# Side-chain edits in a nanobody directed at a Streptomyces barstar-domain protein

A surface that mixes aromatic rings with charged groups poses a double problem: a binder must cover the nonpolar patches while finding partners for the polar groups it strips of water. Such a surface was presented here to a nanobody by a barstar (barnase inhibitor) domain-containing protein from Streptomyces. All structures and binding outcomes were computed, and none was measured. Residues were numbered sequentially along each chain, without an antibody numbering scheme.

Target sequence: MQLPRYALAAYDPERSPYDDIWALCADAEQLFADQLPDEGATPDELVEPPVRLIGCSARGALRDALDAGGSDLGHGRVLRLGSMGQTLQYAVEGEVVAWIPSARGRGLVDLALDPWTVRPPRAAREVWETWWCGRPEERNGWARHGTAGRAHWLGVARVNGRRRSPDAGPGVSYHLDGRHITDEPAFYCALGEALNGPAGYFGRDLETLSECLRGGFGALAPFTLVWHDAHIARTCLGVTPRTDGRPPSFEELLDFVLRAGVEVVLA

Starting nanobody: QVQLVESGGGLVQAGGSLRLSCAASGITISGYVLAWYRQDPGKQRALVARISYRGKAVYDDSVKGRFTISRDNAKNTVHLQMNSLKPEDTAVYYCNAYYPTLEDNYWGQGTQVTVSS

The two are predicted to dock like this:
């Protein structure tokens, strides 16, 4: 029997997804999309196929609704799972609009979910497969992914990544491997690993980095970053525009960390 | 930096209308789920209306038929048209933008709506 790769949880912004699990599902179809709809598209041109959750063991309120034959099955969040049942990342949320008996087994159902959020890119799937059997044990596993995959790596690592507890005290020197720092997500992936070890996490943008520097995420400032191969980041950061701005340049990022009490040695 | 800035709140008589607006900067809202929440003193924020990235909307039962959420991706704004206002609609209203897979969850500072009898 295939281990479930997805869970469907009730949407409740005040509760943990684990408090209201509606189904454990073997697989998903039509989950991924690499492009947003064109801004000029009409509502008819924005019709997309539903996400299909396959081989679902329904429980709780969803089981009751299915048994009653209702057409309003609720609004839920699709979670991607690791092999031990841990949540790796939220995938998509939306309304459960239909069901059929599943070919995967008696008592299982396939569910159709009308997405409310942008569907994850295929790059996210590659990251989820990397984390399937547990937290990666080698450094730089994120580096083979493109910018979108690295951003999703950080999302997975925030909850599932390595983190020292208690924090390492101030005054430590950490070695930042700059060989793969070709975009902003790569800087944070490498930083998390420098401070917390393989698959470690220490922020995903300047705001969350500031939060991490206040403690609780594995290292206390002040500390020293020995930035190896920093020329790669100097060349690559800040040159690719984002939709409504640009990521920080190497100099802007360096200035931020220096002002936050982090010493930097360029090597 | 990401900012959501609400406007359009104020004092209005029961039965009147207001249109709340929320302007986003630092993000492009087209991929986000957008929402309006309200907060009463001493309580957690409660959902008033949500609109999907594709324009589908849901509403709290207390406001169905009276409030309309809309989005304008070209202007990077979300709105709440509030008609047939009642004194119980008095609250601070917050704009929210949410993108689940990256766990982006942004809030405005809130705008006061006061409905007098």
């Amino acid at each position: 029997m295939q281990l479930p790769r997805y869970a469907l949880a009730a949407y409740d912004p005040e509760r943990s997804p684990y408090d209201d699990i509606w189904a454990l599902c073997a697989d998903a179809e039509q989950l991924f999309a690499d492009q947003l709809p064109d801004e000029g598209a009409t509502p008819d041109e924005l019709v997309e196929p539903p996400v299909r959750l396959i081989g679902c063991s329904a429980r709780g309120a969803l089981r009751d609704a299915l048994d009653a034959g209702g057409s309003d099955l609720g609004h839920g969040r699709v979670l991607r799972l690791g092999s031990m049942g841990q949540t790796l990342q939220y995938a998509v949320e939306g309304e459960v609009v239909a069901w059929i008996p599943s070919a995967r087994g008696r008592g299982l159902v396939d569910l159709a979910l009308d997405p409310w959020t942008v569907r994850p890119p295929r790059a996210a799937r590659e990251v989820w497969e990397t984390w399937w059997c547990g937290r990666p044990e080698e450094r730089n596993g994120w580096a083979r992914h493109g910018t979108a995959g690295r951003a999703h790596w950080l999302g997975v690592a925030r909850v599932n990544g390595r983190r020292r507890s208690p924090d390492a005290g101030p005054g430590v020197s950490y070695h930042l491997d700059g060989r793969h720092i070709t975009d902003e997500p790569a800087f944070y992936c490498a930083l998390g690993e420098a401070l917390n070890g393989p698959a470690g996490y220490f922020g995903r943008d300047l705001e969350t980095l500031s939060e991490c520097l206040r403690g609780g995420f594995g290292a206390l400032a002040p500390f020293t970053l020995v930035w190896h191969d920093a020329h790669i980041a100097r060349t690559c950061l800040g040159v690719t525009p984002r939709t409504d701005g640009r990521p920080p340049s190497f100099e802007e990022l360096l200035d931020f960390v220096l002002r936050a009490g982090v010493e930097v040695v360029l090597a | 930096q990401v900012q959501l800035v609400e406007s359009g709140g104020g004092l209005v008589q029961a039965g009147g209308s207001l249109r709340l607006s929320c302007a986003a900067s630092g993000i492009t809202i087209s991929g986000y789920v957008l929402a309006w929440y309200r907060q009463d003193p001493g309580k957690q924020r409660a959902l008033v209306a949500r609109i999907s990235y594709r324009g589908k909307a849901v509403y709290d039962d207390s406001v169905k038929g009276r409030f309309t959420i809309s989005r304008d991706n070209a202007k990077n704004t979300v709105h709440l048209q509030m008609n047939s206002l009642k004194p119980e609609d008095t609250a601070v209203y917050y704009c929210n933008a949410y993108y689940p897979t990256l766990e982006d969850n942004y809030w405005g500072q809130g705008t006061q709506v006061t409905v007098s009898s």

Initially, the binder's CDR2 loop gathered around target W116 and nearby carboxylates, while CDR3 reached target Y90, H152, R158 and R204. Every edit was made in the binder, and each mutant was built on and compared with the best design so far, the incumbent.

1. Bearing T101->D, the binder was predicted to bind less strongly. This CDR3 threonine had rested against target H152 and hydrogen-bonded through its backbone to target Q89; aspartate did neither, touching only target Y90. Binder R50 also lost its salt bridge to target E93, although binder R54 gained one to target E48. A short, charged side chain may have been costly to bury here, and the edit was dropped.

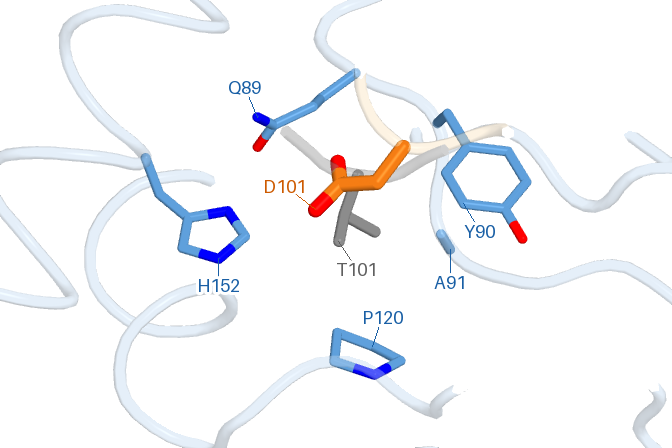
T101->D beside target Q89, Y90 and H152, with the old side chain gray, the new one orange and target residues blue, as in all close-ups. These views use one predicted model apiece and draw its polar contacts as dashes; the text follows the consensus of the predictions, so the two can differ.

2. G26->H left the modelled binder about as sticky as before. Glycine and histidine alike merely grazed target D244 from CDR1, so the added ring apparently found little to do. The incumbent stood.

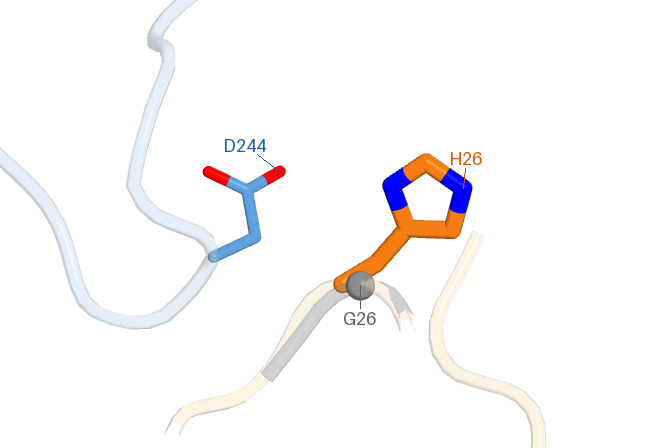
G26->H beside target D244.

3. Together, V33->L and T101->N weakened predicted binding. In CDR1, valine had touched target W116 and T117, whereas leucine kept only T117. Asparagine preserved the threonine's contacts, but neighbouring binder L102 lost touch with target A151. Reduced nonpolar contact was a plausible cause, though neither edit could be blamed alone. Both were discarded.

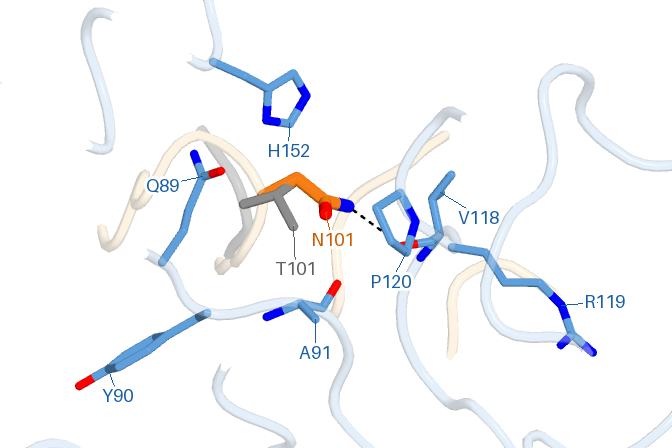
T101->N among target Q89, Y90, V118 and H152.

4. The mutant combining R54->Y and K56->Y was expected to bind far less strongly. Both original CDR2 residues had formed salt bridges with target D114, and the lysine had also paired with target E95 and lain against target W116. The mutant could not be placed reliably on the target, so its contacts were unknown. Removing two positive charges from an acidic patch probably explained the decline, and the incumbent remained.

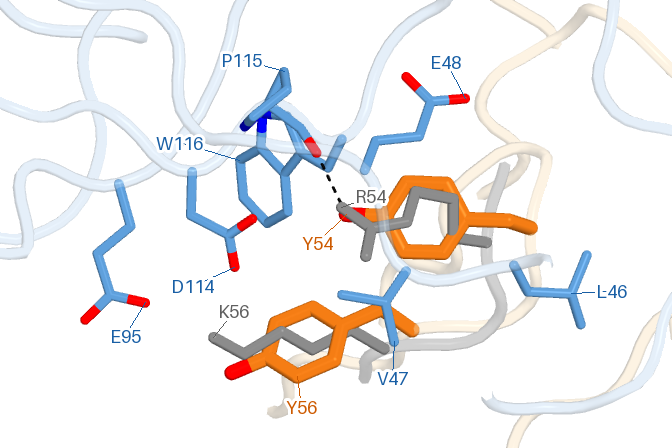
R54->Y and K56->Y with target E48, E95, D114 and W116.

5. With S52->N, computed binding came out stronger than for the incumbent. Serine in CDR2 had simply leaned on target W116; asparagine kept that contact and added a hydrogen bond to the same residue's backbone. Its longer reach apparently outweighed several losses, including the backbone bond between binder Y53 and target W116. This mutant became the incumbent.

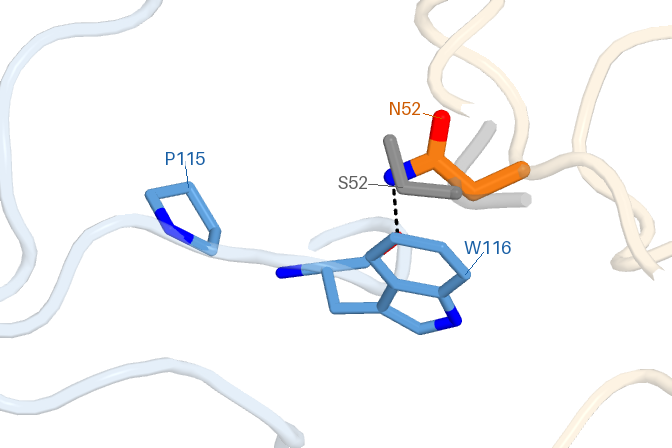
S52->N beside target P115 and W116.

6. Predicted affinity stayed about the same with T28->V and R54->K. Valine, lacking a hydroxyl, gave up a CDR1 hydrogen bond to target R246. Lysine retained the arginine's salt bridge to target D114 and bond to the target P115 backbone, but lost contact with target E48 and a bond to the target L46 backbone. Binder R50 gained a hydrogen bond to target H75, so gains and losses may have cancelled. Neither edit was kept.

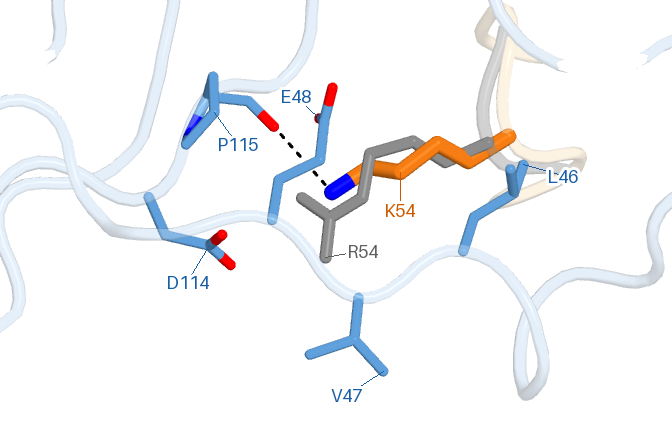
R54->K among target L46, E48, D114 and P115.

7. Carrying G26->T, the binder was predicted to bind with essentially unchanged strength. Glycine had brushed target D244, G245 and R246, while threonine made no lasting contact. As with histidine, the position seemed peripheral, and glycine stayed.

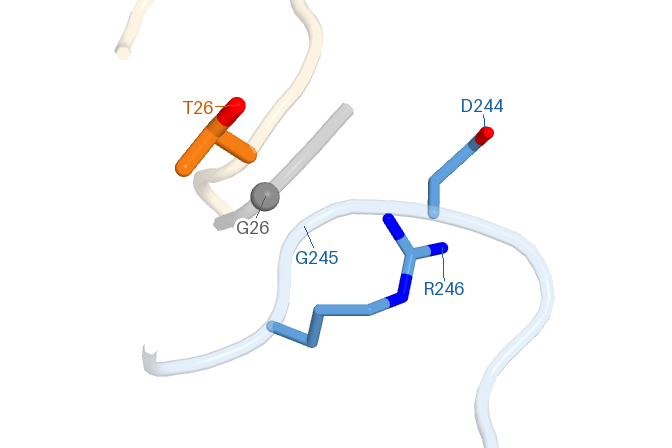
G26->T near target D244, G245 and R246.

8. I27->V made the modelled binder no more or less sticky. Shortening this CDR1 side chain removed only a glancing contact with target R246, which presumably had contributed little. The incumbent was retained.

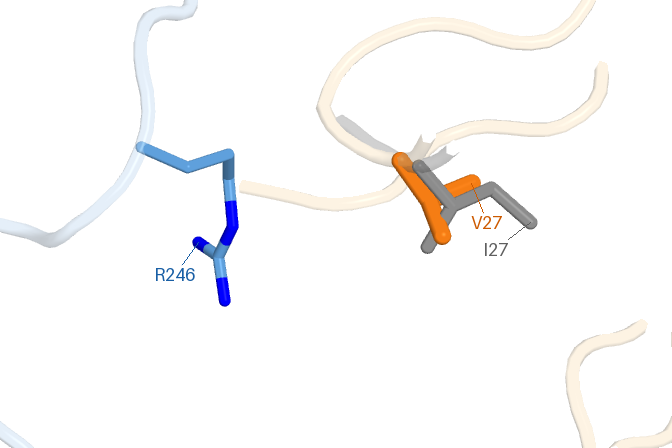
I27->V near target R246.

9. Jointly, S30->R and T101->Q improved predicted binding. In CDR1, arginine replaced the serine's hydrogen bond to target E39 with a salt bridge, and also bonded to the backbone of target L36 and P37. Glutamine kept the bond to target Q89, traded target H152 for Y90, and added hydrogen bonds to the backbone of target A91 and V118. Its neutral amide may have reached partners that the shorter asparagine and aspartate could not. The edits' shares were not separable, and both entered the incumbent.

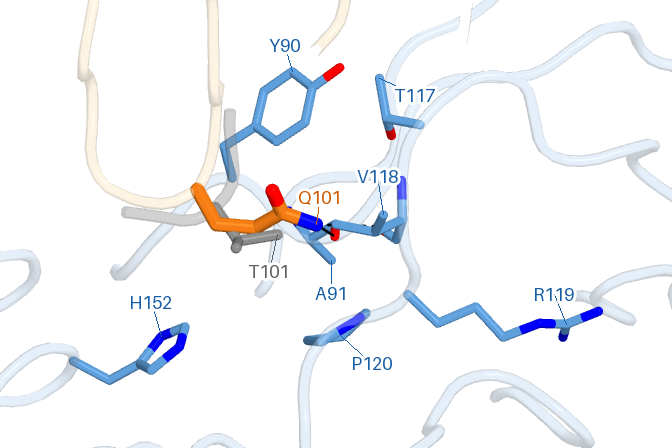
T101->Q among target Y90, A91, V118 and H152.

10. The mutant with R50->F and Y53->L was expected to bind far more weakly. In CDR2, the arginine had paired with target E93 and touched target W116. The tyrosine had nestled among target L36, P37 and W116 to V118, hydrogen-bonding to target E48. No dependable binding arrangement emerged for the mutant. Neither replacement could offer a carboxylate a polar partner, a likely but unproven cause, and both were rejected.

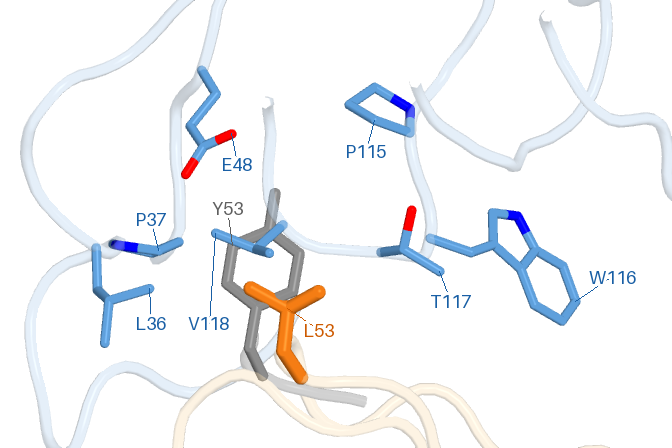
Y53->L among target L36, P37, E48 and W116.

11. With R54->K and P100->I, computed binding came out stronger than for the incumbent. Lysine formed salt bridges with both target E48 and D114, where arginine had bridged only D114, although binder K56 lost its own bridge to D114. In CDR3, isoleucine kept the proline's contacts with target Y90 and T117 and extended to target R77 and E93. The lysine edit had brought no gain when paired with T28->V, which suggested, without proving, that isoleucine's broader coverage mattered more. Both edits were carried forward.

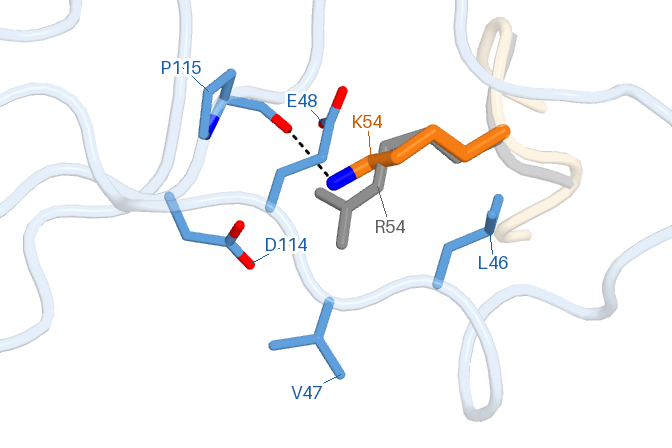
R54->K beside target E48, D114 and P115.

12. Predicted affinity fell with V58->F and Q101->W. Phenylalanine in CDR2 touched target W116, just as valine had. Tryptophan spread over target V118 to P121 and kept the bond to the target A91 backbone, but forfeited the glutamine's bonds to target Q89 and V118. Bulk may have been a poor substitute for those bonds, although the phenylalanine could also have contributed. The incumbent stood.

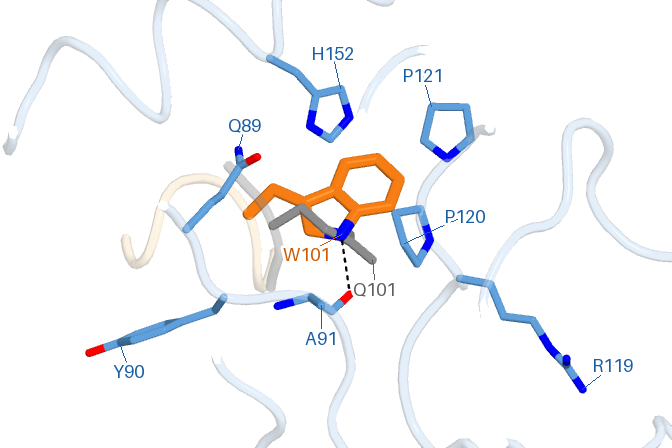
Q101->W among target Q89, A91, P120 and H152.

13. Bearing K54->G and A57->G, the binder was predicted to bind less strongly. Glycine at 54 abandoned the salt bridges to target E48 and D114, while position 57, previously without steady contact, only skimmed target W116. Binder N52 also lost its bond to the target W116 backbone. Lost charge and a floppier CDR2 were both plausible causes, and neither edit was kept.

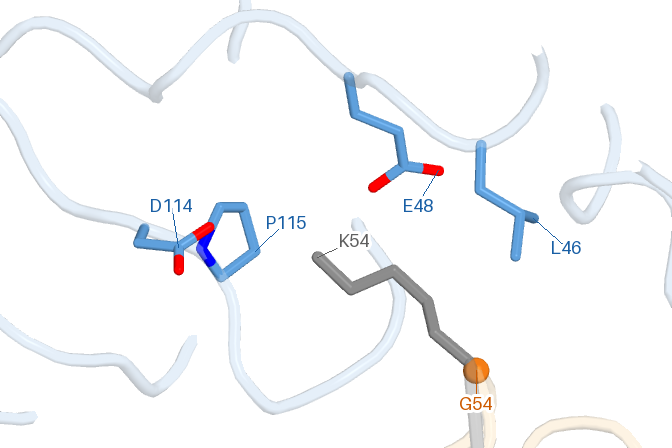
K54->G beside target E48, D114 and P115.

14. I100->M left the modelled binder about as sticky as the incumbent. Methionine preserved the contacts with target R77, Y90 and E93, exchanging target T117 for V92. Either hydrophobic side chain seemed able to cover this patch, and isoleucine stayed.

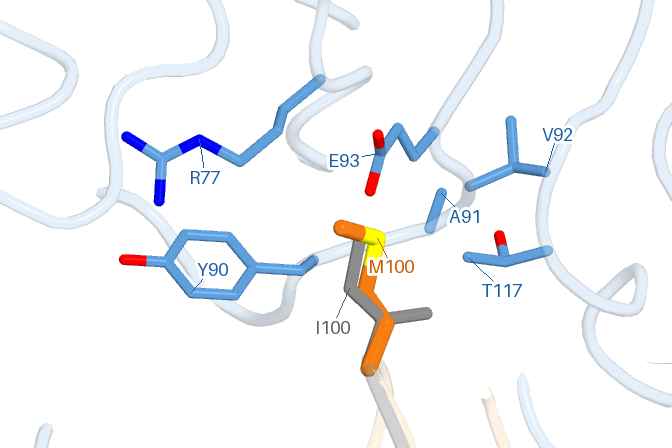
I100->M among target R77, Y90, V92, E93 and T117.

The best design overall was mutant 11, carrying S30->R, S52->N, R54->K, P100->I and T101->Q. It was predicted to bind far better than the starting nanobody, with a confidently modelled interface.

Final sequence: QVQLVESGGGLVQAGGSLRLSCAASGITIRGYVLAWYRQDPGKQRALVARINYKGKAVYDDSVKGRFTISRDNAKNTVHLQMNSLKPEDTAVYYCNAYYIQLEDNYWGQGTQVTVSS

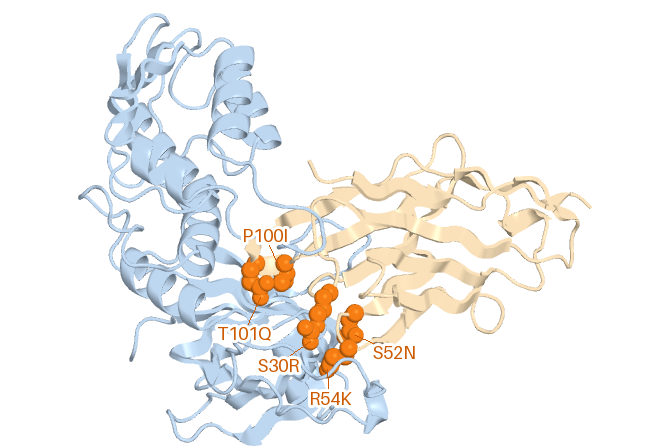
The final complex, with the target pale blue, the binder pale orange and side chains differing from the start as orange spheres.

The predictions favored a binder that surrounded target W116 with V33, Y53 and V58 and bonded to its backbone through N52. They favored positive side chains at binder positions 30, 50 and 54, facing target E39, E93 and the E48/D114 pair respectively. In CDR3, they favored isoleucine or methionine at 100 against target Y90, and glutamine at 101 to reach the target backbone. Binder E103 and D104 paired with target R158 and R204, but were never varied. Edits at binder positions 26 and 27 made little difference. The changes to avoid were aspartate at 101 and, on the evidence of paired edits, asparagine or tryptophan there, added bulk at 33 or 58, and above all stripping CDR2 of its positive charges or its tyrosine.